# Editing an antibody Fv against NAD(P)H-quinone oxidoreductase subunit I

Target, bacterial NAD(P)H-quinone oxidoreductase subunit I (annotated as chloroplastic): MRRYEQGSFYLAIEPRRCKGCGVCVQSCPQGVLALNGEGKVEAVEIARCVFCGICEQRCPDFAISVHKERVIQPSFV

Starting Fv, numbered sequentially along each chain: VH: EVQLQESGAELVRPGTSVKMSCKAAGYTFEDYGIGWVKQRPGHGLEWIGDIVLLQGLTNYNEKFKGKATLTADTSSSTAYMQLSSLTSEDSALYYCARIDYELFFSMDYWGQGTLVTVSA VL: DIVMTQSPASLSASVGETVTITCRASENVNDFLTWYQQKQGKSPQLLVYNANSLEEGVPSRFSGSGSGTQFSLKINSLQPEDFGSYYCQHNRFYLRTFGTGTKLEIK

The predicted pose of the binder on its target:
């Protein structure tokens, strides 16, 4: 599994699940994703990602997921 | 409830600049985009540009590069558009709209519009 | 770059009729196609996103279809509140283009 981070959010990509169909690449309006030389998806422009989740919705092999966990500083005092 | 409140109508002279505002309420401002749209009377809708608040990025219609400048102040949940070097062609109603990335980047809530009139 | 052309430019119809508005993209936009309704003197409102998904609160008499370069908005059994202007919009490749618009008038 590869993790591509922007702030507290990230894309998780499991290349072993990716069959190289390219649906996620074609579905990303921000141009974040591309297939690498092995025919597996990777994030080539994570700085453009808005974490919309479209790529996750459309991957038939569950090779890509979006993780949006906001950092909340607890107040102990 | 999501609300976008735009600034009031502007009557301005050619060659000047105008800056209008779009104040957002009822949602987490940083999680969405703000887009700007021009509509002249009797004409259709024309996209000007977007600001992506999470990334601090702007995207412009090539036609409006150099004309429009998009900014935002996240502490006040307000987006701004400045139009420069005004001509009569800039007389229009200008909308701001929220961009919902989870609704396939659609503009799901719109302001009431800011009317700009450029008159000698 | 991507030109969005709507047909027809205007349409007259009676309450109860079924109408179809089309939108053609000059290049493939996949299913990143949105429909907006603008009633006279009002701001546009989101109607359909992702080609065929209805926004919350939109009556089921509206339906969107298509992909790639050819899209349609169908309105079954027109109601008085459906008259106004309709715009398609693509939002692929960081850019947006509105269609040329279709004005739906009462016959």

All structures and binding outcomes here are computed predictions, not measurements.

## Trial 1

The edits are H:Q55V + L:N91L + L:Y94N (H: and L: mark the antibody's heavy and light chains; target residues have no prefix). In CDR-H2, H:Q55 touches A47 and hydrogen-bonds to Q6 and the C49 backbone. In CDR-L3, L:N91 grazes P29, while L:Y94 lies against Q30 and R48 and forms a backbone hydrogen bond with P29.

Predicted binding is stronger, and this design becomes the running best. H:V55 rests against R48 and V50, L:L91 meets P29, and L:N94 keeps only faint contacts. Added nonpolar packing may outweigh the lost hydrogen bonds.

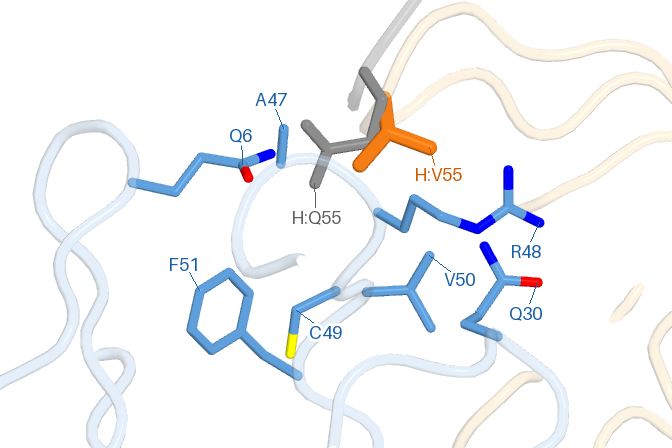
H:Q55V near Q6, R48, C49 and V50, with the old side chain gray, the new one orange and target residues blue. Throughout, dashed lines are the polar contacts of just the one model drawn; a bond that most other predictions lack is treated as absent in the text.

## Trial 2

Next comes H:L57S + L:D31E. H:L57, in CDR-H2, leans on R48, and L:D31, in CDR-L1, now only brushes R58.

Computed binding goes down, so both edits are dropped. Neither new residue holds a steady contact, and the salt bridge from H:E102 to K68 disappears. Serine may be too short to cover the aliphatic stem of R48.

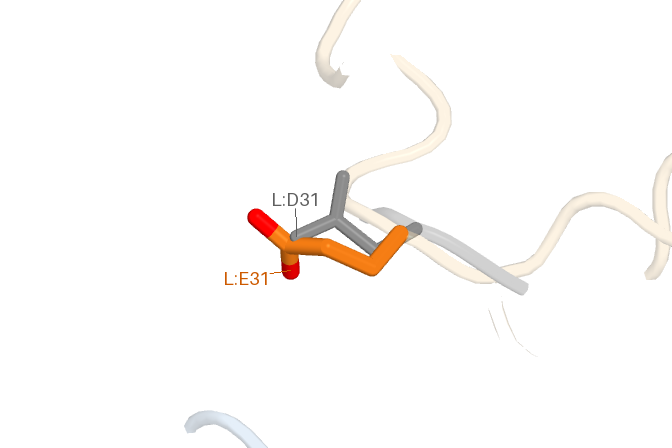
L:D31E, with the old binder laid onto the new pose and no target residue close enough to draw.

## Trial 3

H:V55Y + H:F104E replaces the valine beside R48 and V50 and a CDR-H3 phenylalanine that contacts the helical residue I54.

The predicted effect is strongly negative, and the pair is discarded. No reliable pose emerges, so the new contacts are unknown. Tyrosine might crowd its site, or glutamate might put a charge against nonpolar I54.

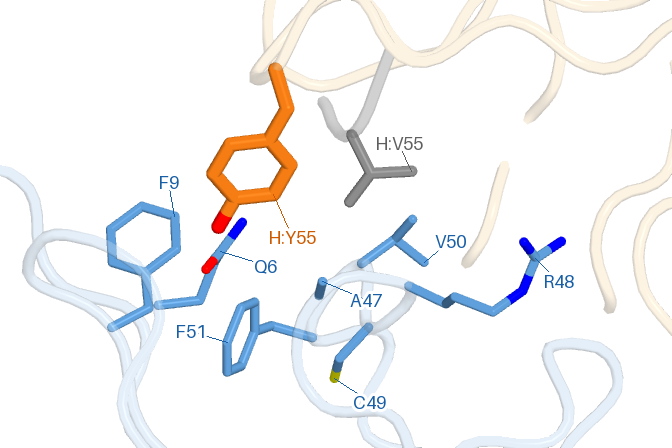
H:V55Y near Q6, R48, V50 and F51.

## Trial 4

L:L91N + L:N94Y restores the starting light chain. L:L91 sits against P29, whereas L:N94 skims P29, Q30 and R48.

The variant underperforms in silico and is set aside. L:Y94 recovers its original contacts, but L:N91 has no stable partner, and H:F105 and L:F32 both lose I54. The two light-chain edits of trial 1 therefore appear to help as a pair, perhaps through leucine's nonpolar fit to the proline ring.

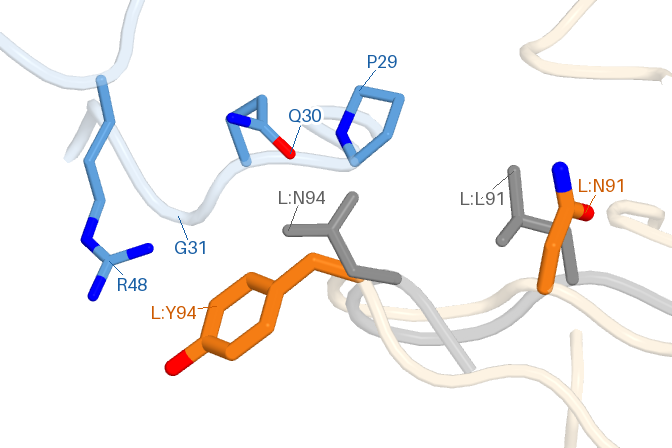
L:N94Y + L:L91N near P29, Q30, G31 and R48.

## Trial 5

In H:F104Y + L:R92H, the outgoing phenylalanine touches I54, and the outgoing CDR-L3 arginine has no steady contact.

Computed binding goes up, giving a new running best. H:Y104 lies along I54 and R58 and hydrogen-bonds to Q57, while L:H92 makes no lasting contact. Tyrosine plausibly suits this helix by keeping the ring and adding a hydroxyl, although the histidine may contribute indirectly.

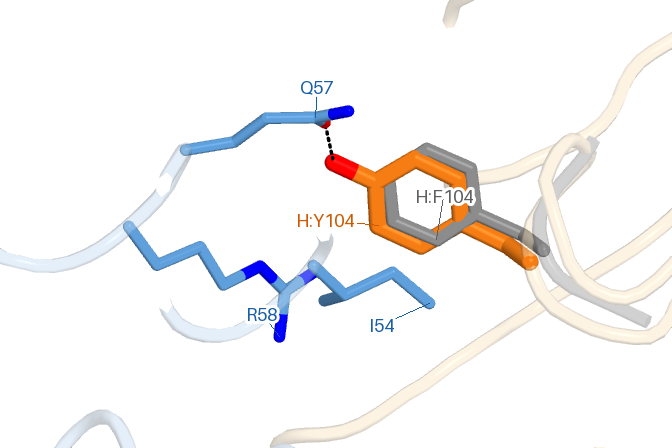
H:F104Y beside I54, Q57 and R58.

## Trial 6

H:L54M + H:L103R changes a CDR-H2 leucine touching V50 and a CDR-H3 leucine with no regular target partner.

This design outperforms the running best in silico and replaces it. H:M54 still touches V50, and H:R103 forms no steady contact. The contacts do not explain the gain.

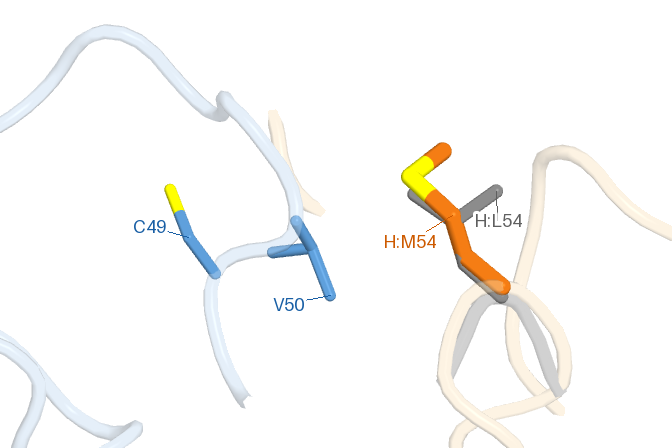
H:L54M beside C49 and V50.

## Trial 7

The next pair is H:E102T + L:N94Y. H:E102, in CDR-H3, rests on C52 and forms a salt bridge with K68; L:N94 lightly touches P29 and R48.

Predicted binding is weaker, and neither edit is kept. H:T102 only grazes C52, and L:Y94 only grazes P29. Short, neutral threonine cannot pair with the lysine's charge, a likely cost.

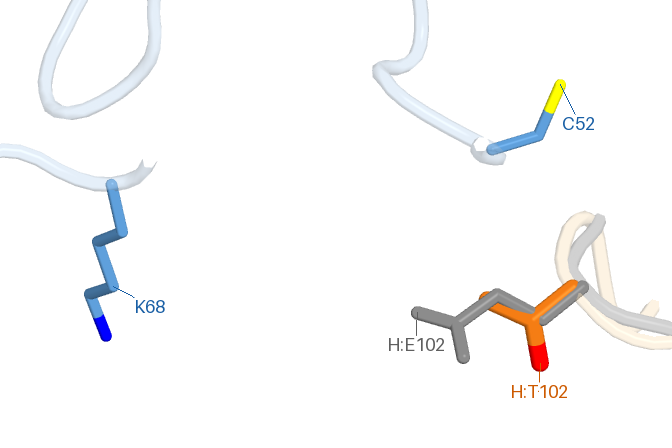
H:E102T near C52 and K68.

## Trial 8

H:L57V + H:Y101N + H:E102Y alters the residues facing R48, V50 and the C52/K68 pair, respectively. H:Y101 belongs to CDR-H3.

Computed binding falls sharply, so the running best stands. The new residues still reach R48, V50 and C52, but the K68 salt bridge is gone and H:F105 loses Q30. Giving up both an ion pair and an aromatic ring beside V50 could account for the drop.

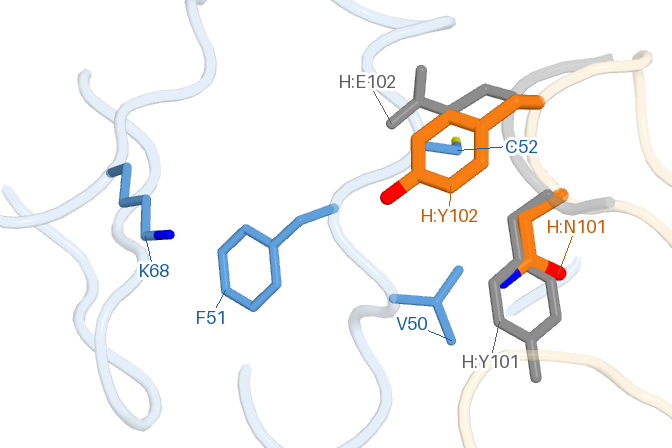
H:E102Y + H:Y101N near V50, F51, C52 and K68.

## Trial 9

H:L57Y + L:N94Y puts tyrosines in place of the leucine on R48 and the asparagine that brushes P29 and R48.

The predicted effect is negative, and both are dropped. H:Y57 keeps the R48 contact, and L:Y94 makes a backbone hydrogen bond with P29. These contacts offer no clear reason for the loss.

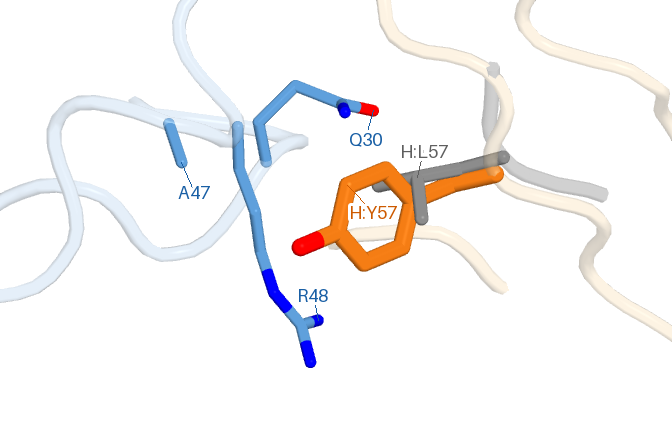
H:L57Y near Q30, A47 and R48.

## Trial 10

H:L57Y + H:E102T + L:F93K replaces the R48 contact, the partner of C52 and K68, and a CDR-L3 phenylalanine that skims V25, Q26, C28 and P29.

Predicted binding weakens, so nothing is carried forward. H:Y57 meets R48, L:K93 stays peripheral, and H:T102 hardly reaches C52. H:Y101 gains a contact with C52, which may be too little to offset the missing salt bridge.

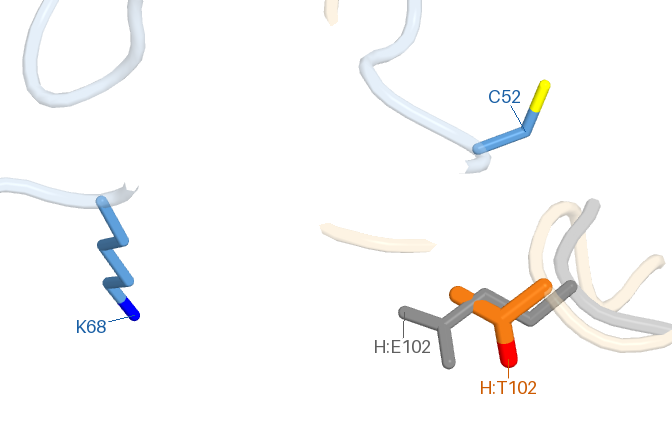
H:E102T beside C52 and K68.

## Trial 11

The edits are H:V55R + H:R103L + H:Y104F. H:V55 touches R48 and V50, H:R103 has no steady partner, and H:Y104 touches I54 and hydrogen-bonds to Q57.

This combination underperforms in silico and is not kept. H:R55 contacts Q6 and R48 and hydrogen-bonds to the A47 and C49 backbones, but leaves V50. H:L103 stays unengaged, and H:F104 retains I54 without the Q57 bond. Either lost contact could matter, as could placing a positive charge beside R48.

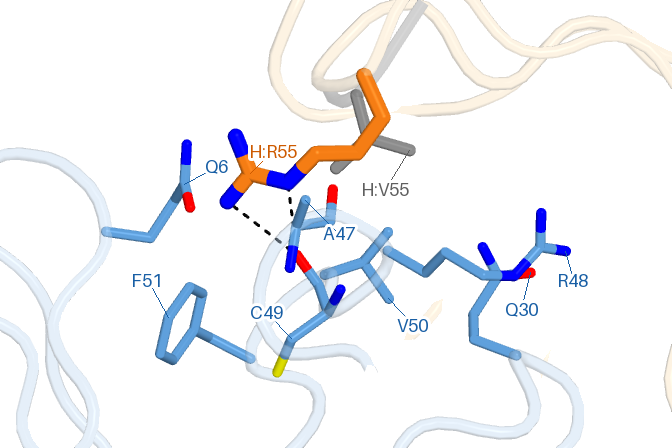
H:V55R near Q6, A47, R48, C49 and V50.

## Trial 12

H:L57Y + H:E102T again changes the leucine on R48 and the glutamate on C52 and K68, this time leaving L:F93 intact.

Computed binding goes down, and the running best is unchanged. H:Y57 holds R48, while H:T102 brushes C52 and lacks the salt bridge. The loss seen in trial 10 thus does not require L:F93K, though neither heavy-chain edit is isolated.

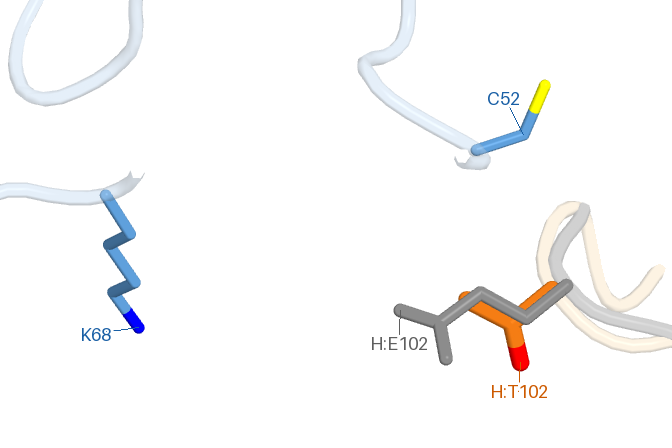
H:E102T with C52 and K68.

## Trial 13

H:Y104F + L:L91N removes the hydroxyl from the tyrosine at I54 and Q57 and replaces the leucine against P29.

Predicted binding is much weaker, so both edits are rejected. H:F104 keeps only I54, and L:N91 loses hold of P29. A salt bridge from L:D31 to R58 and a hydrogen bond from L:N94 to Q30 appear, but seemingly cannot compensate for weakening two separate sites.

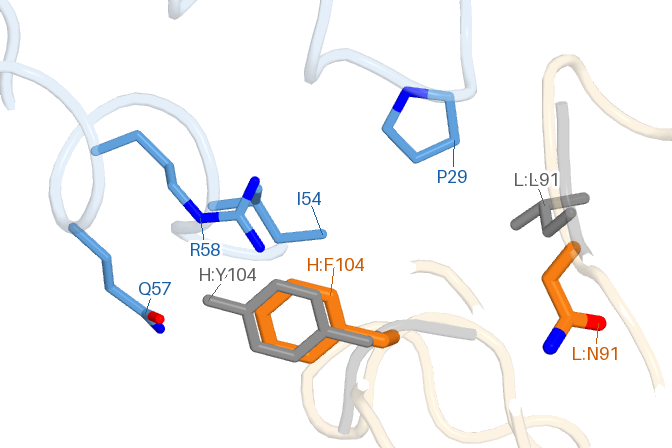
H:Y104F + L:L91N near P29, I54, Q57 and R58.

## Trial 14

In H:Y104L + L:F32Y + L:L91R, the old H:Y104 engages I54 and Q57, and L:L91 touches P29. L:F32, in CDR-L1, spans S27, P29, I54 and R58.

The variant underperforms badly in silico and is discarded. H:L104 keeps I54 but not Q57. L:Y32 retains I54 and R58 and hydrogen-bonds to the S27 backbone, but loses P29, which L:R91 still touches. L:N50 also loses its hydrogen bond to R58. More polar surroundings may suit the proline poorly.

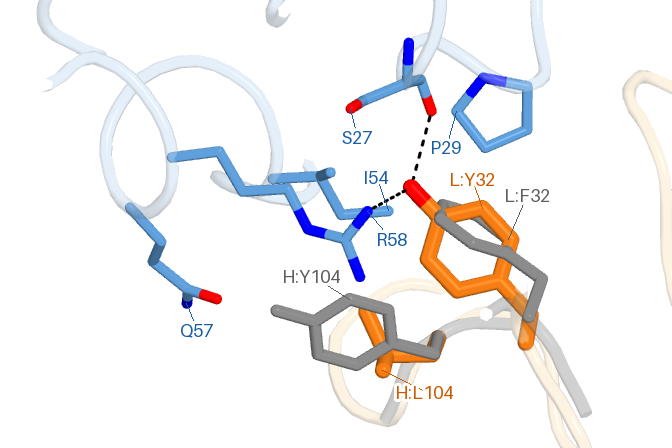
L:F32Y + H:Y104L near S27, P29, I54, Q57 and R58.

## Trial 15

H:V55L + H:E102R + H:Y104I changes the residues contacting R48 and V50, C52 and K68, and I54 and Q57, respectively.

The predicted effect is markedly negative, and none is retained. The new residues keep the packing contacts, but the K68 salt bridge and Q57 hydrogen bond vanish, and H:L57 leaves R48. Arginine may also repel K68.

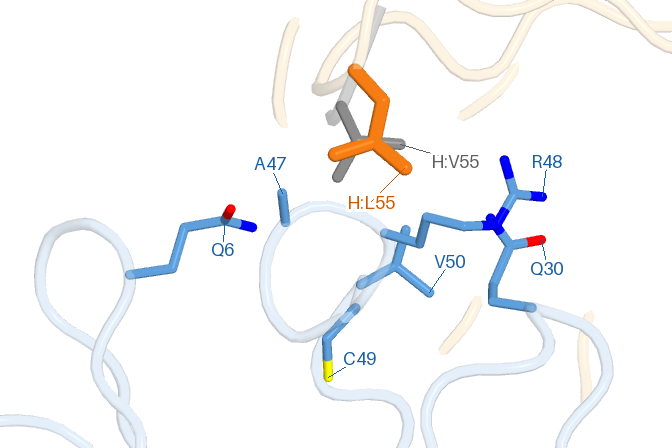
H:V55L near A47, R48, C49 and V50.

## What the target wants

The best design comes from trial 6 and carries H:L54M + H:Q55V + H:L103R + H:F104Y + L:N91L + L:R92H + L:Y94N. Its predicted binding is much stronger than the starting design's, and its modelled interface is moderately confident.

Final sequence: VH: EVQLQESGAELVRPGTSVKMSCKAAGYTFEDYGIGWVKQRPGHGLEWIGDIVLMVGLTNYNEKFKGKATLTADTSSSTAYMQLSSLTSEDSALYYCARIDYERYFSMDYWGQGTLVTVSA VL: DIVMTQSPASLSASVGETVTITCRASENVNDFLTWYQQKQGKSPQLLVYNANSLEEGVPSRFSGSGSGTQFSLKINSLQPEDFGSYYCQHLHFNLRTFGTGTKLEIK

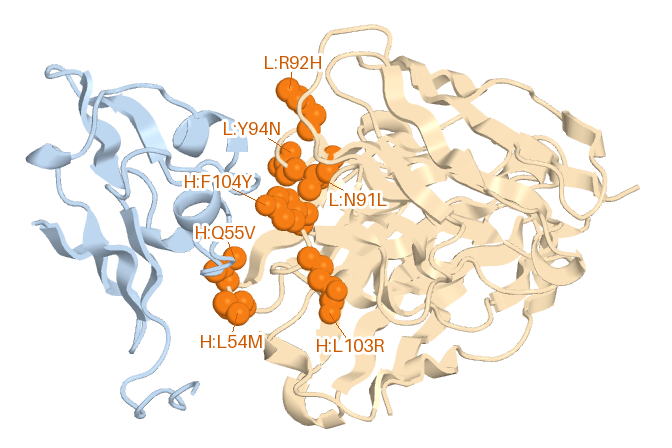
The final complex, with the target pale blue, the binder pale orange and side chains that differ from the start as orange spheres.

The predictions favor a nonpolar center with well-placed polar partners, although edits always came in groups, so individual preferences are inferred. P29 is covered by L:L91, L:F32 and H:F105; the last, never edited, also reaches Q30, V50, C52 and I54. Around R48 and V50, the favored set is aliphatic H:M54, H:V55 and H:L57, with aromatic H:Y101. The I54–R58 helix appears to prefer tyrosine at H:104, offering a ring to I54 and a hydrogen bond to Q57, while L:N50 bonds to R58. K68 appears to want the negative charge of H:E102.

The predictions argue against removing that charge, replacing H:Y104, putting polar or charged residues at L:91, or returning tyrosine to L:94. Extra hydrogen bonds alone are a poor guide, since several variants gain them while computed binding goes down.